Mutations in a minibinder designed against the bacterial endoribonuclease YoeB

The target was the bacterial endoribonuclease YoeB.

Target sequence: MIADKKVDAKIVSLIKDVQREPFSGLGKPEALKHELSGLWSRRITKEHRLVYSVSDQEIVIISCKFHY

Starting binder sequence: MKRLLRRAKKLAKKHGYDKVYDEDGKEFVLNSVNVLDLGNGSLAFQFNYRDEDADEDDDDAYIDEYVVVKVPKGMSDEEILKEILRKLEKLFN

Here is the predicted structure of the unmutated complex.
């Protein structure tokens, strides 16, 4: 419960930082390879990632939690 | 989906894809397999590897490898696992 709020705050912080500068900053931004080329990831915690795409006109958040 | 991910992890281990190495030769061991829905009919499977000697809080203690599988309607778990293995073989070889 408290940990969930800290994770949510981290995700919000990362999204704001992506909007400010999509290729550098918080969470060790990394360009993904091969079939995911054009996508980027930032580390939320442990194995959890924020995955997003960057184009000339927009940034699209694809996922911030992998487990369903 | 949890069952599929457990099976994918076992498959990777069975075929020798459960370890990766950084530039210094440090060994990272398969920690989890997770899935990301790309929203276009494809799934990205995250193979997450961890340096088992590192502190839990060390953000650098993880390496991710991704394989992407197209999953048309009606594709069975067995077919998905075959595709995952095929993609892992390309990734590691």
């Amino acid at each position: 419960m408290i940990a969930d709020k800290k994770v949510d705050a981290k995700i919000v912080s990362l999204i704001k930082d992506v909007q400010r500068e999509p290729f550098s900053g918080l969470g060790k931004p990394e360009a993904l390879k091969h079939e995911l080329s054009g996508l980027w990831s930032r580390r939320i915690t442990k194995e959890h990632r924020l995955v997003y795409s960057v184009s000339d006109q927009e940034i699209v958040i694809i996922s911030c939690k992998f487990h369903y | 989906m949890k069952r599929l991910l457990r099976r994918a992890k076992k498959l990777a281990k069975k075929h020798g894809y459960d370890k990766v190495y950084d530039e210094d030769g440090k060994e990272f061991v398969l920690n989890s397999v997770n899935v990301l829905d790309l929203g276009n009919g494809s799934l990205a499977f995250q193979f997450n590897y961890r340096d088992e000697d590192a502190d839990e809080d060390d953000d650098d203690a993880y390496i991710d490898e991704y394989v992407v599988v197209k999953v048309p309607k009606g594709m069975s778990d067995e077919e998905i696992l075959k595709e995952i293995l095929r993609k892992l073989e390309k990734l590691f070889n």

Binding was never measured; all structures and effects described here were computed predictions.

The first mutant changed Q to M at position 46 and K to E at 82. Strand residue Q46 had hydrogen-bonded to the target's E47 backbone and contacted its F66, while helical K82 had no steady partner. These mutations produced weaker predicted binding. M46 lay against target E47, R49 and F66, but its side chain could not replace the hydrogen bond, a plausible cost. The starting design remained the incumbent, the best so far.

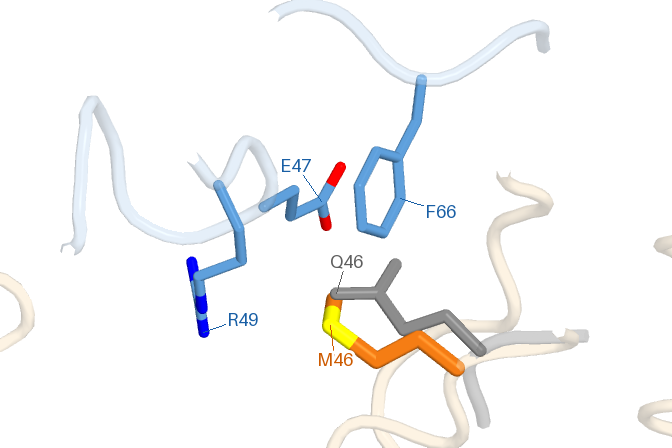
Q to M at position 46 near target E47, R49 and F66, with the old side chain gray, the new one orange and target residues blue. Here and below, any dashes link polar atoms that lie close in one sampled model; the description keeps to bonds found in a majority of the models.

The second mutant changed V to L at position 35, D to N at 59 and Y to L at 66. V35 had grazed target F66 and H67, loop residue D59 had made a backbone hydrogen bond to target R43, and strand residue Y66 had covered target L32 and L36. The modelled interaction suffered greatly, and no reliable placement emerged. Losing the broad aromatic ring may have contributed.

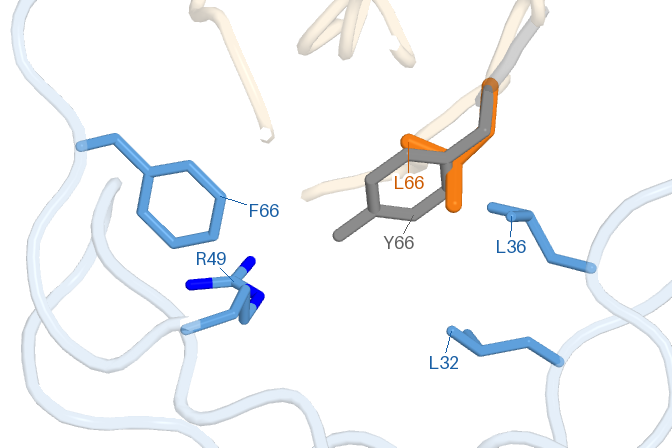
Y to L at position 66, with target L32, L36, R49 and F66.

Next came N to G at position 34, L to I at 36 and Q to R at 46, all in strands. Each old residue had touched target F66, and the binder's L36 had also met target V51, I62 and S63. In predicted binding, this mutant was severely impaired. The binder moved, with I36 against target V12 and R46 paired with target D8. Disturbing F66's neighbors together probably undid the original site.

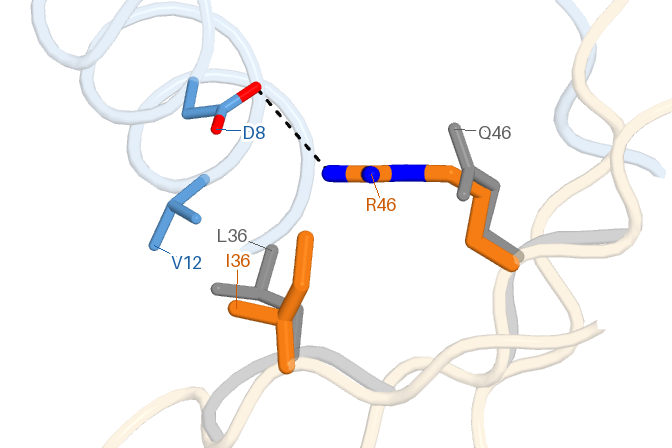
L to I at position 36 and Q to R at 46 near target D8 and V12, with the incumbent overlaid on the mutant's pose.

Another mutant changed L to Q at position 36, on that largely nonpolar patch, and D to E at 64, where a strand aspartate had formed a salt bridge with target R49. The result was much weaker predicted binding, without a dependable pose. A polar amide may have suited the patch poorly, or the longer acid may have misplaced the charge.

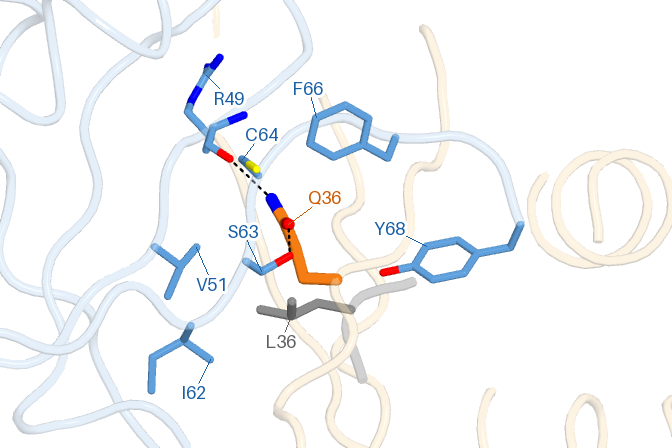
L to Q at position 36, with target R49, V51, I62, S63, F66 and Y68.

The next mutant combined V to P at position 35, D to E at 59 and E to K at 83. V35 had only brushed the target, D59 had bonded to target R43 through its backbone, and helical E83 had no stable contact. The modelled interaction benefited, and this became the incumbent. P35 rested on target H67 and Y68 and formed a backbone hydrogen bond with H67, while the binder's L5 and N34 also engaged Y68. E59 kept the R43 bond, and K83 stayed clear. A better hold on the target's C-terminus was a likely explanation, although no mutation was isolated.

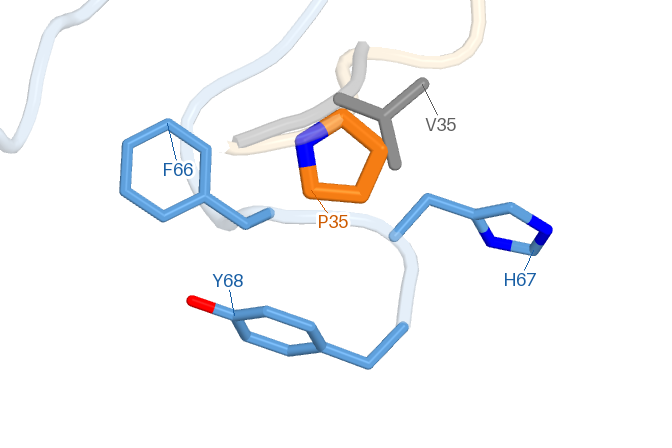
V to P at position 35, with target F66, H67 and Y68.

On this background, P to I at position 35 was paired with D to F at 64, replacing the partners of the target's C-terminus and of its R49. Predicted binding was badly impaired, and the binder could not be placed with confidence. Phenylalanine could not form the salt bridge, which may have compounded the loss of the proline.

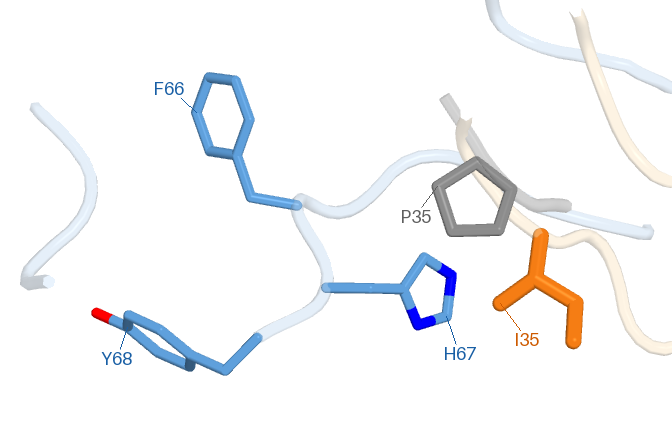
P to I at position 35, with target F66, H67 and Y68.

A further mutant changed E to T at position 59, D to M at 64 and Y to F at 66, whose old residues had met target R43, R49 and L36, respectively. Together they produced far weaker predicted binding and no credible pose. The aromatic ring survived, but the charge facing R49 and the tyrosine hydroxyl did not, and either could have mattered.

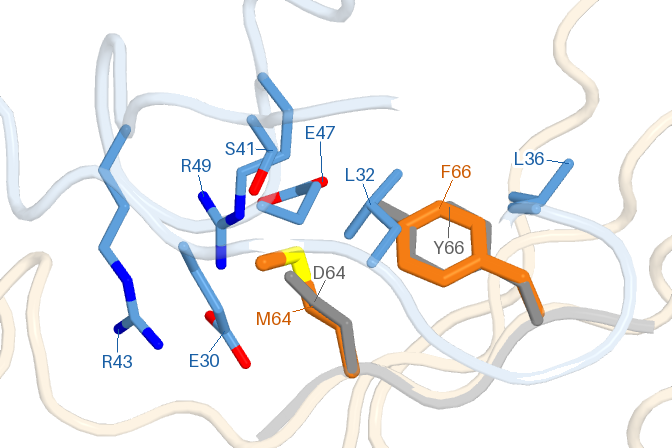
Y to F at position 66 and D to M at 64, overlaid on the incumbent's pose, with target E30, L32, L36, R43 and R49.

The following mutant changed M to V at position 1 and N to H at 34. N-terminal M1 had leaned on target Y68, while N34 had hydrogen-bonded to Y68 and touched target F66. The predicted interaction suffered. Both positions still engaged Y68, but H34 now lay against target E47 and H48, and the binder lost contacts from P35 to target H67 and from its L36 to target F66. The bulkier histidine may have shifted this strand.

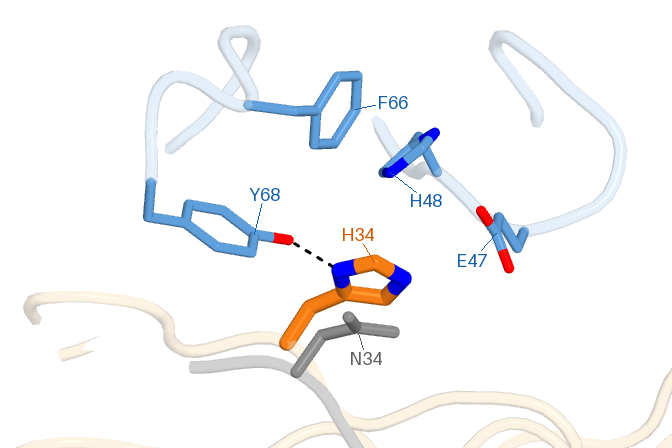
N to H at position 34, with target E47, H48, F66 and Y68.

Next were A to G at position 44, where a strand alanine had touched target L36, and D to I at 64, opposite target R49. Modelled binding was heavily impaired. The binder adopted another pose, with G44 out of contact and I64 against target F66, bonded backbone to backbone with target C64. Removing both a nonpolar contact and a salt bridge probably destabilized the earlier arrangement.

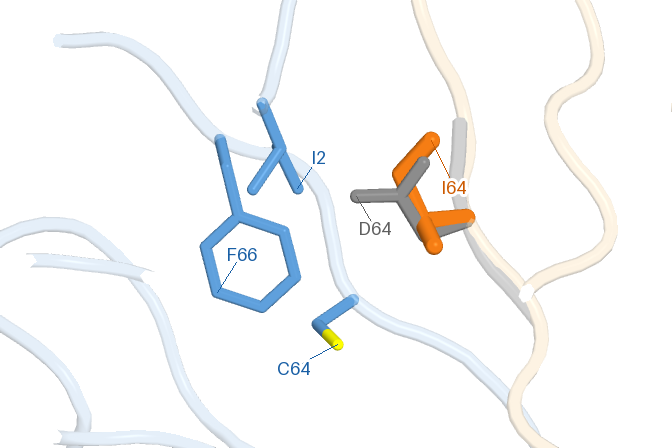
D to I at position 64 near target I2, C64 and F66, with the incumbent overlaid on the mutant's pose.

P to V at position 35 and E to D at 59 then restored the starting residues beside the target's C-terminus and its R43. This produced weaker predicted binding. The backbone bonds to target H67 and R43 both persisted, so neither required the replaced side chains. However, V35 missed target Y68, as did the binder's M1, and N34 traded its hydrogen bond to Y68 for simple contact. Proline may therefore have helped chiefly by arranging the binder around Y68.

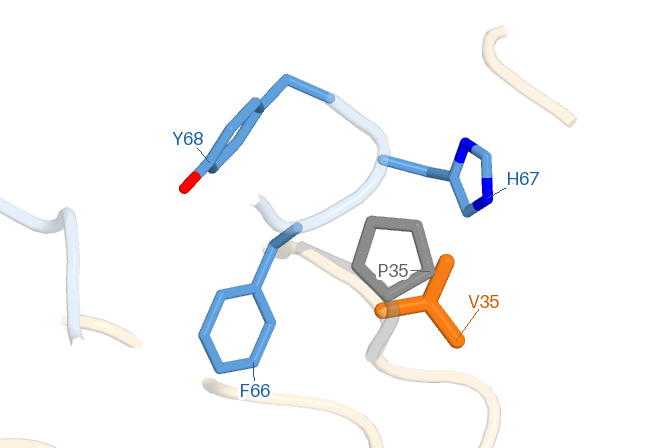
P to V at position 35, with target F66, H67 and Y68.

Another mutant changed L to E at position 36, L to A at 38 and L to I at 91. These leucines had respectively covered the patch around target V51, reached target L36 from a loop, and skimmed target H34 from a helix. The modelled interaction suffered severely. In a different pose, E36 paired with target K33 and A38 made a backbone bond to target W40. A charge was probably ill suited to the nonpolar patch.

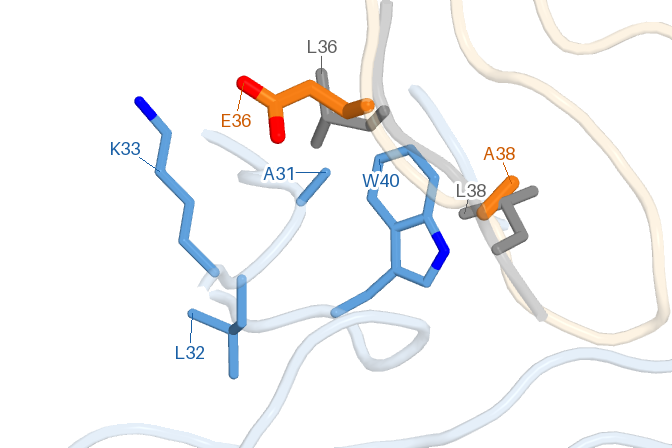
L to E at position 36 and L to A at 38 near target A31, L32, K33 and W40, with the incumbent overlaid on the mutant's pose.

The next mutant changed D to S at position 37, L to H at 38 and E to D at 56. D37 had touched target H67, L38 had touched target L36, and loop residue E56 had formed a salt bridge with target K46. Predicted binding was greatly impaired. H38 kept its partner, but S37 left H67, D56 held K46 by a backbone bond, and M1 and P35 lost target Y68. The shorter acid and the looser hold on the C-terminus may both have contributed.

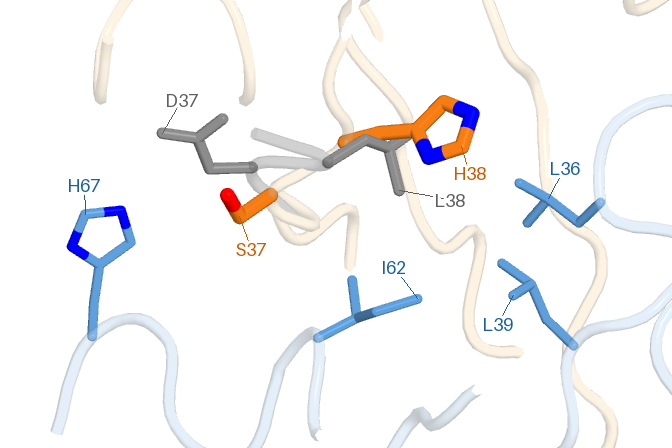
L to H at position 38 and D to S at 37, with target L36, L39, I62 and H67.

D to N at position 51 and A to V at 54 altered loop residues with no steady target contact. They produced tighter predicted binding, and the mutant became the incumbent. Neither new residue engaged the target, although the binder's E59 gained a contact with target G27. The contacts did not readily explain the gain; a change in loop shape was one possibility.

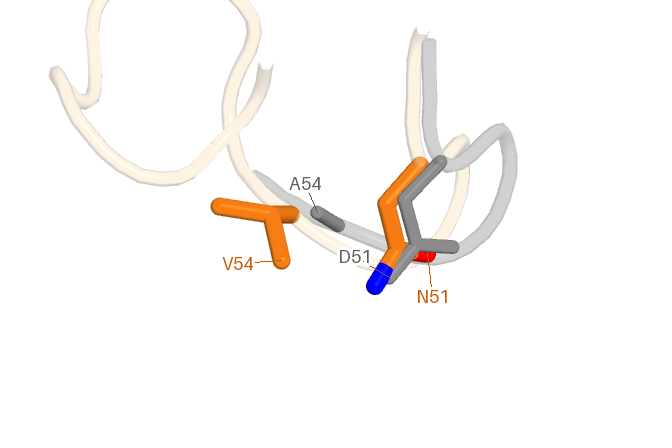
D to N at position 51 and A to V at 54, with no target residue near enough to draw.

The following mutant changed E to A at position 56, E to K at 59 and D to S at 64. These acids had faced target K46, R43 and R49, respectively. The predicted interaction suffered sharply. The binder relocated, leaving A56 free and K59 and S64 only glancing the target's C-terminal stretch. Its charges probably no longer complemented the basic surface.

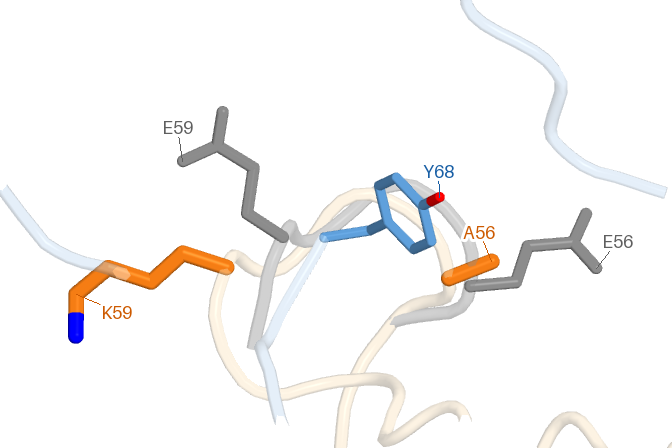
E to K at position 59 and E to A at 56, with target Y68 and the incumbent overlaid on the mutant's pose.

Next came L to F at position 36 and Y to F at 49. The binder's L36 had contacted target V51, S63 and F66, whereas strand residue Y49 had no steady partner. Modelled binding was improved, and both mutations entered the incumbent. F36 lay against target V51, I62 and S63, while F49 remained out of contact. The larger ring plausibly filled the patch better, though an indirect effect of F49 was not excluded.

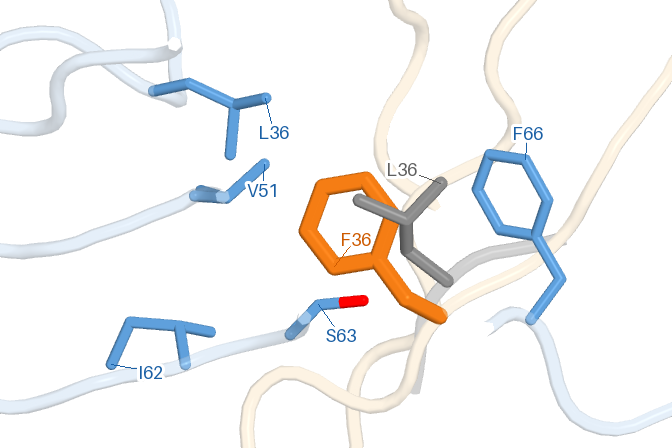
L to F at position 36, with target L36, V51, I62, S63 and F66.

D to N at position 64 was then combined with L to R at 91. D64 had paired with target R49 despite lying near the like-charged target E30, and L91 had scarcely reached target H34. These mutations produced much weaker predicted binding, with no trustworthy pose. Asparagine kept the shape but not the charge, suggesting that the salt bridge outweighed any repulsion, although R91 may also have interfered.

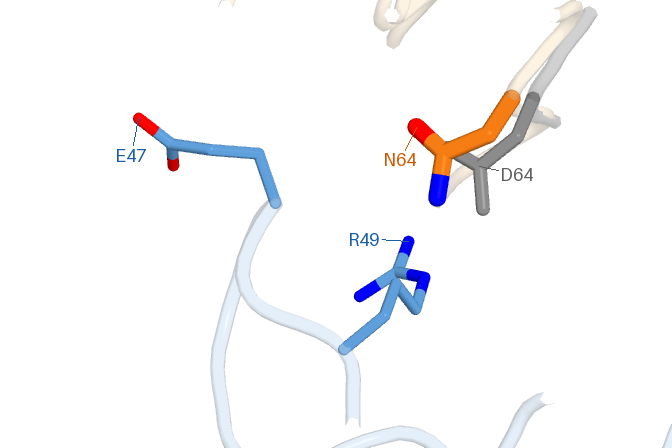
D to N at position 64, overlaid on the incumbent's pose, with target E47 and R49.

A further mutant changed M to Q at position 1, N to V at 48 and Y to F at 66. M1 had touched target Y68, strand residue N48 target E47, and Y66 target L32 and L36. The modelled interaction suffered greatly. The new phenylalanine retained both leucines, but V48 hardly reached E47, and the binder's Q1, L5 and N34 all lost Y68. Release of the target's C-terminus was a likely contributor.

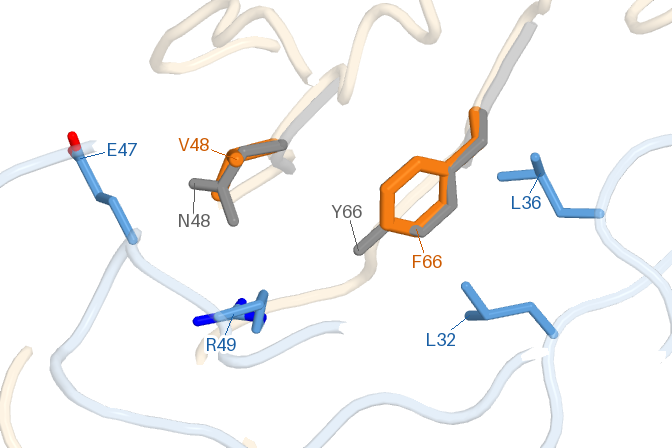
Y to F at position 66 and N to V at 48, with target L32, L36, E47 and R49.

The best design was thus the incumbent carrying P35, F36, F49, N51, V54, E59 and K83. It was predicted to bind far better than the start, with a confidently modelled interface.

Final binder sequence: MKRLLRRAKKLAKKHGYDKVYDEDGKEFVLNSVNPFDLGNGSLAFQFNFRNEDVDEDDEDAYIDEYVVVKVPKGMSDEEILKKILRKLEKLFN

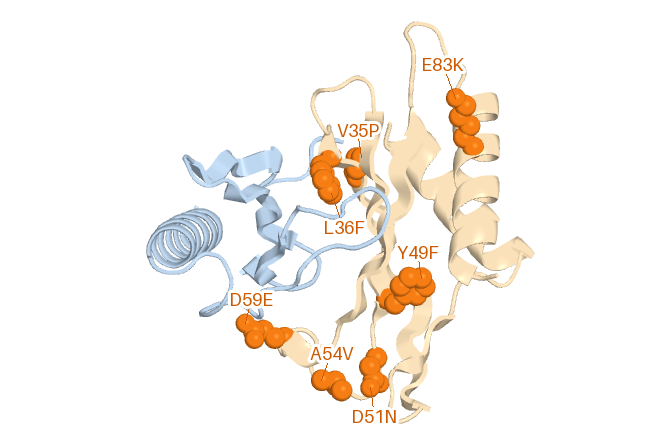
The final complex, with the target pale blue, the binder pale orange and side chains that differ from the start as orange spheres.

Overall, the predictions favored a large nonpolar residue, preferably phenylalanine, at binder position 36 against target V51, I62 and S63, and L38, Y66 and V68 around target L36. They favored enclosing target Y68 with M1, K2, L5, N34 and P35, and keeping the amides Q46 and N48 beside target E47. Charge pairing completed the interface: binder E56, D60, D64 and K87 met target K46, K28, R49 and E35, respectively, while the backbones of E59 and Y62 held target R43.

The predictions argued against polar or charged residues at position 36, removing the acids that faced the target's basic surface, and loosening the hold on its C-terminus. Every mutant that replaced D64 or Y66 fared far worse, even with conservative substitutions. Because mutations always came in combination, these preferences remained inferences.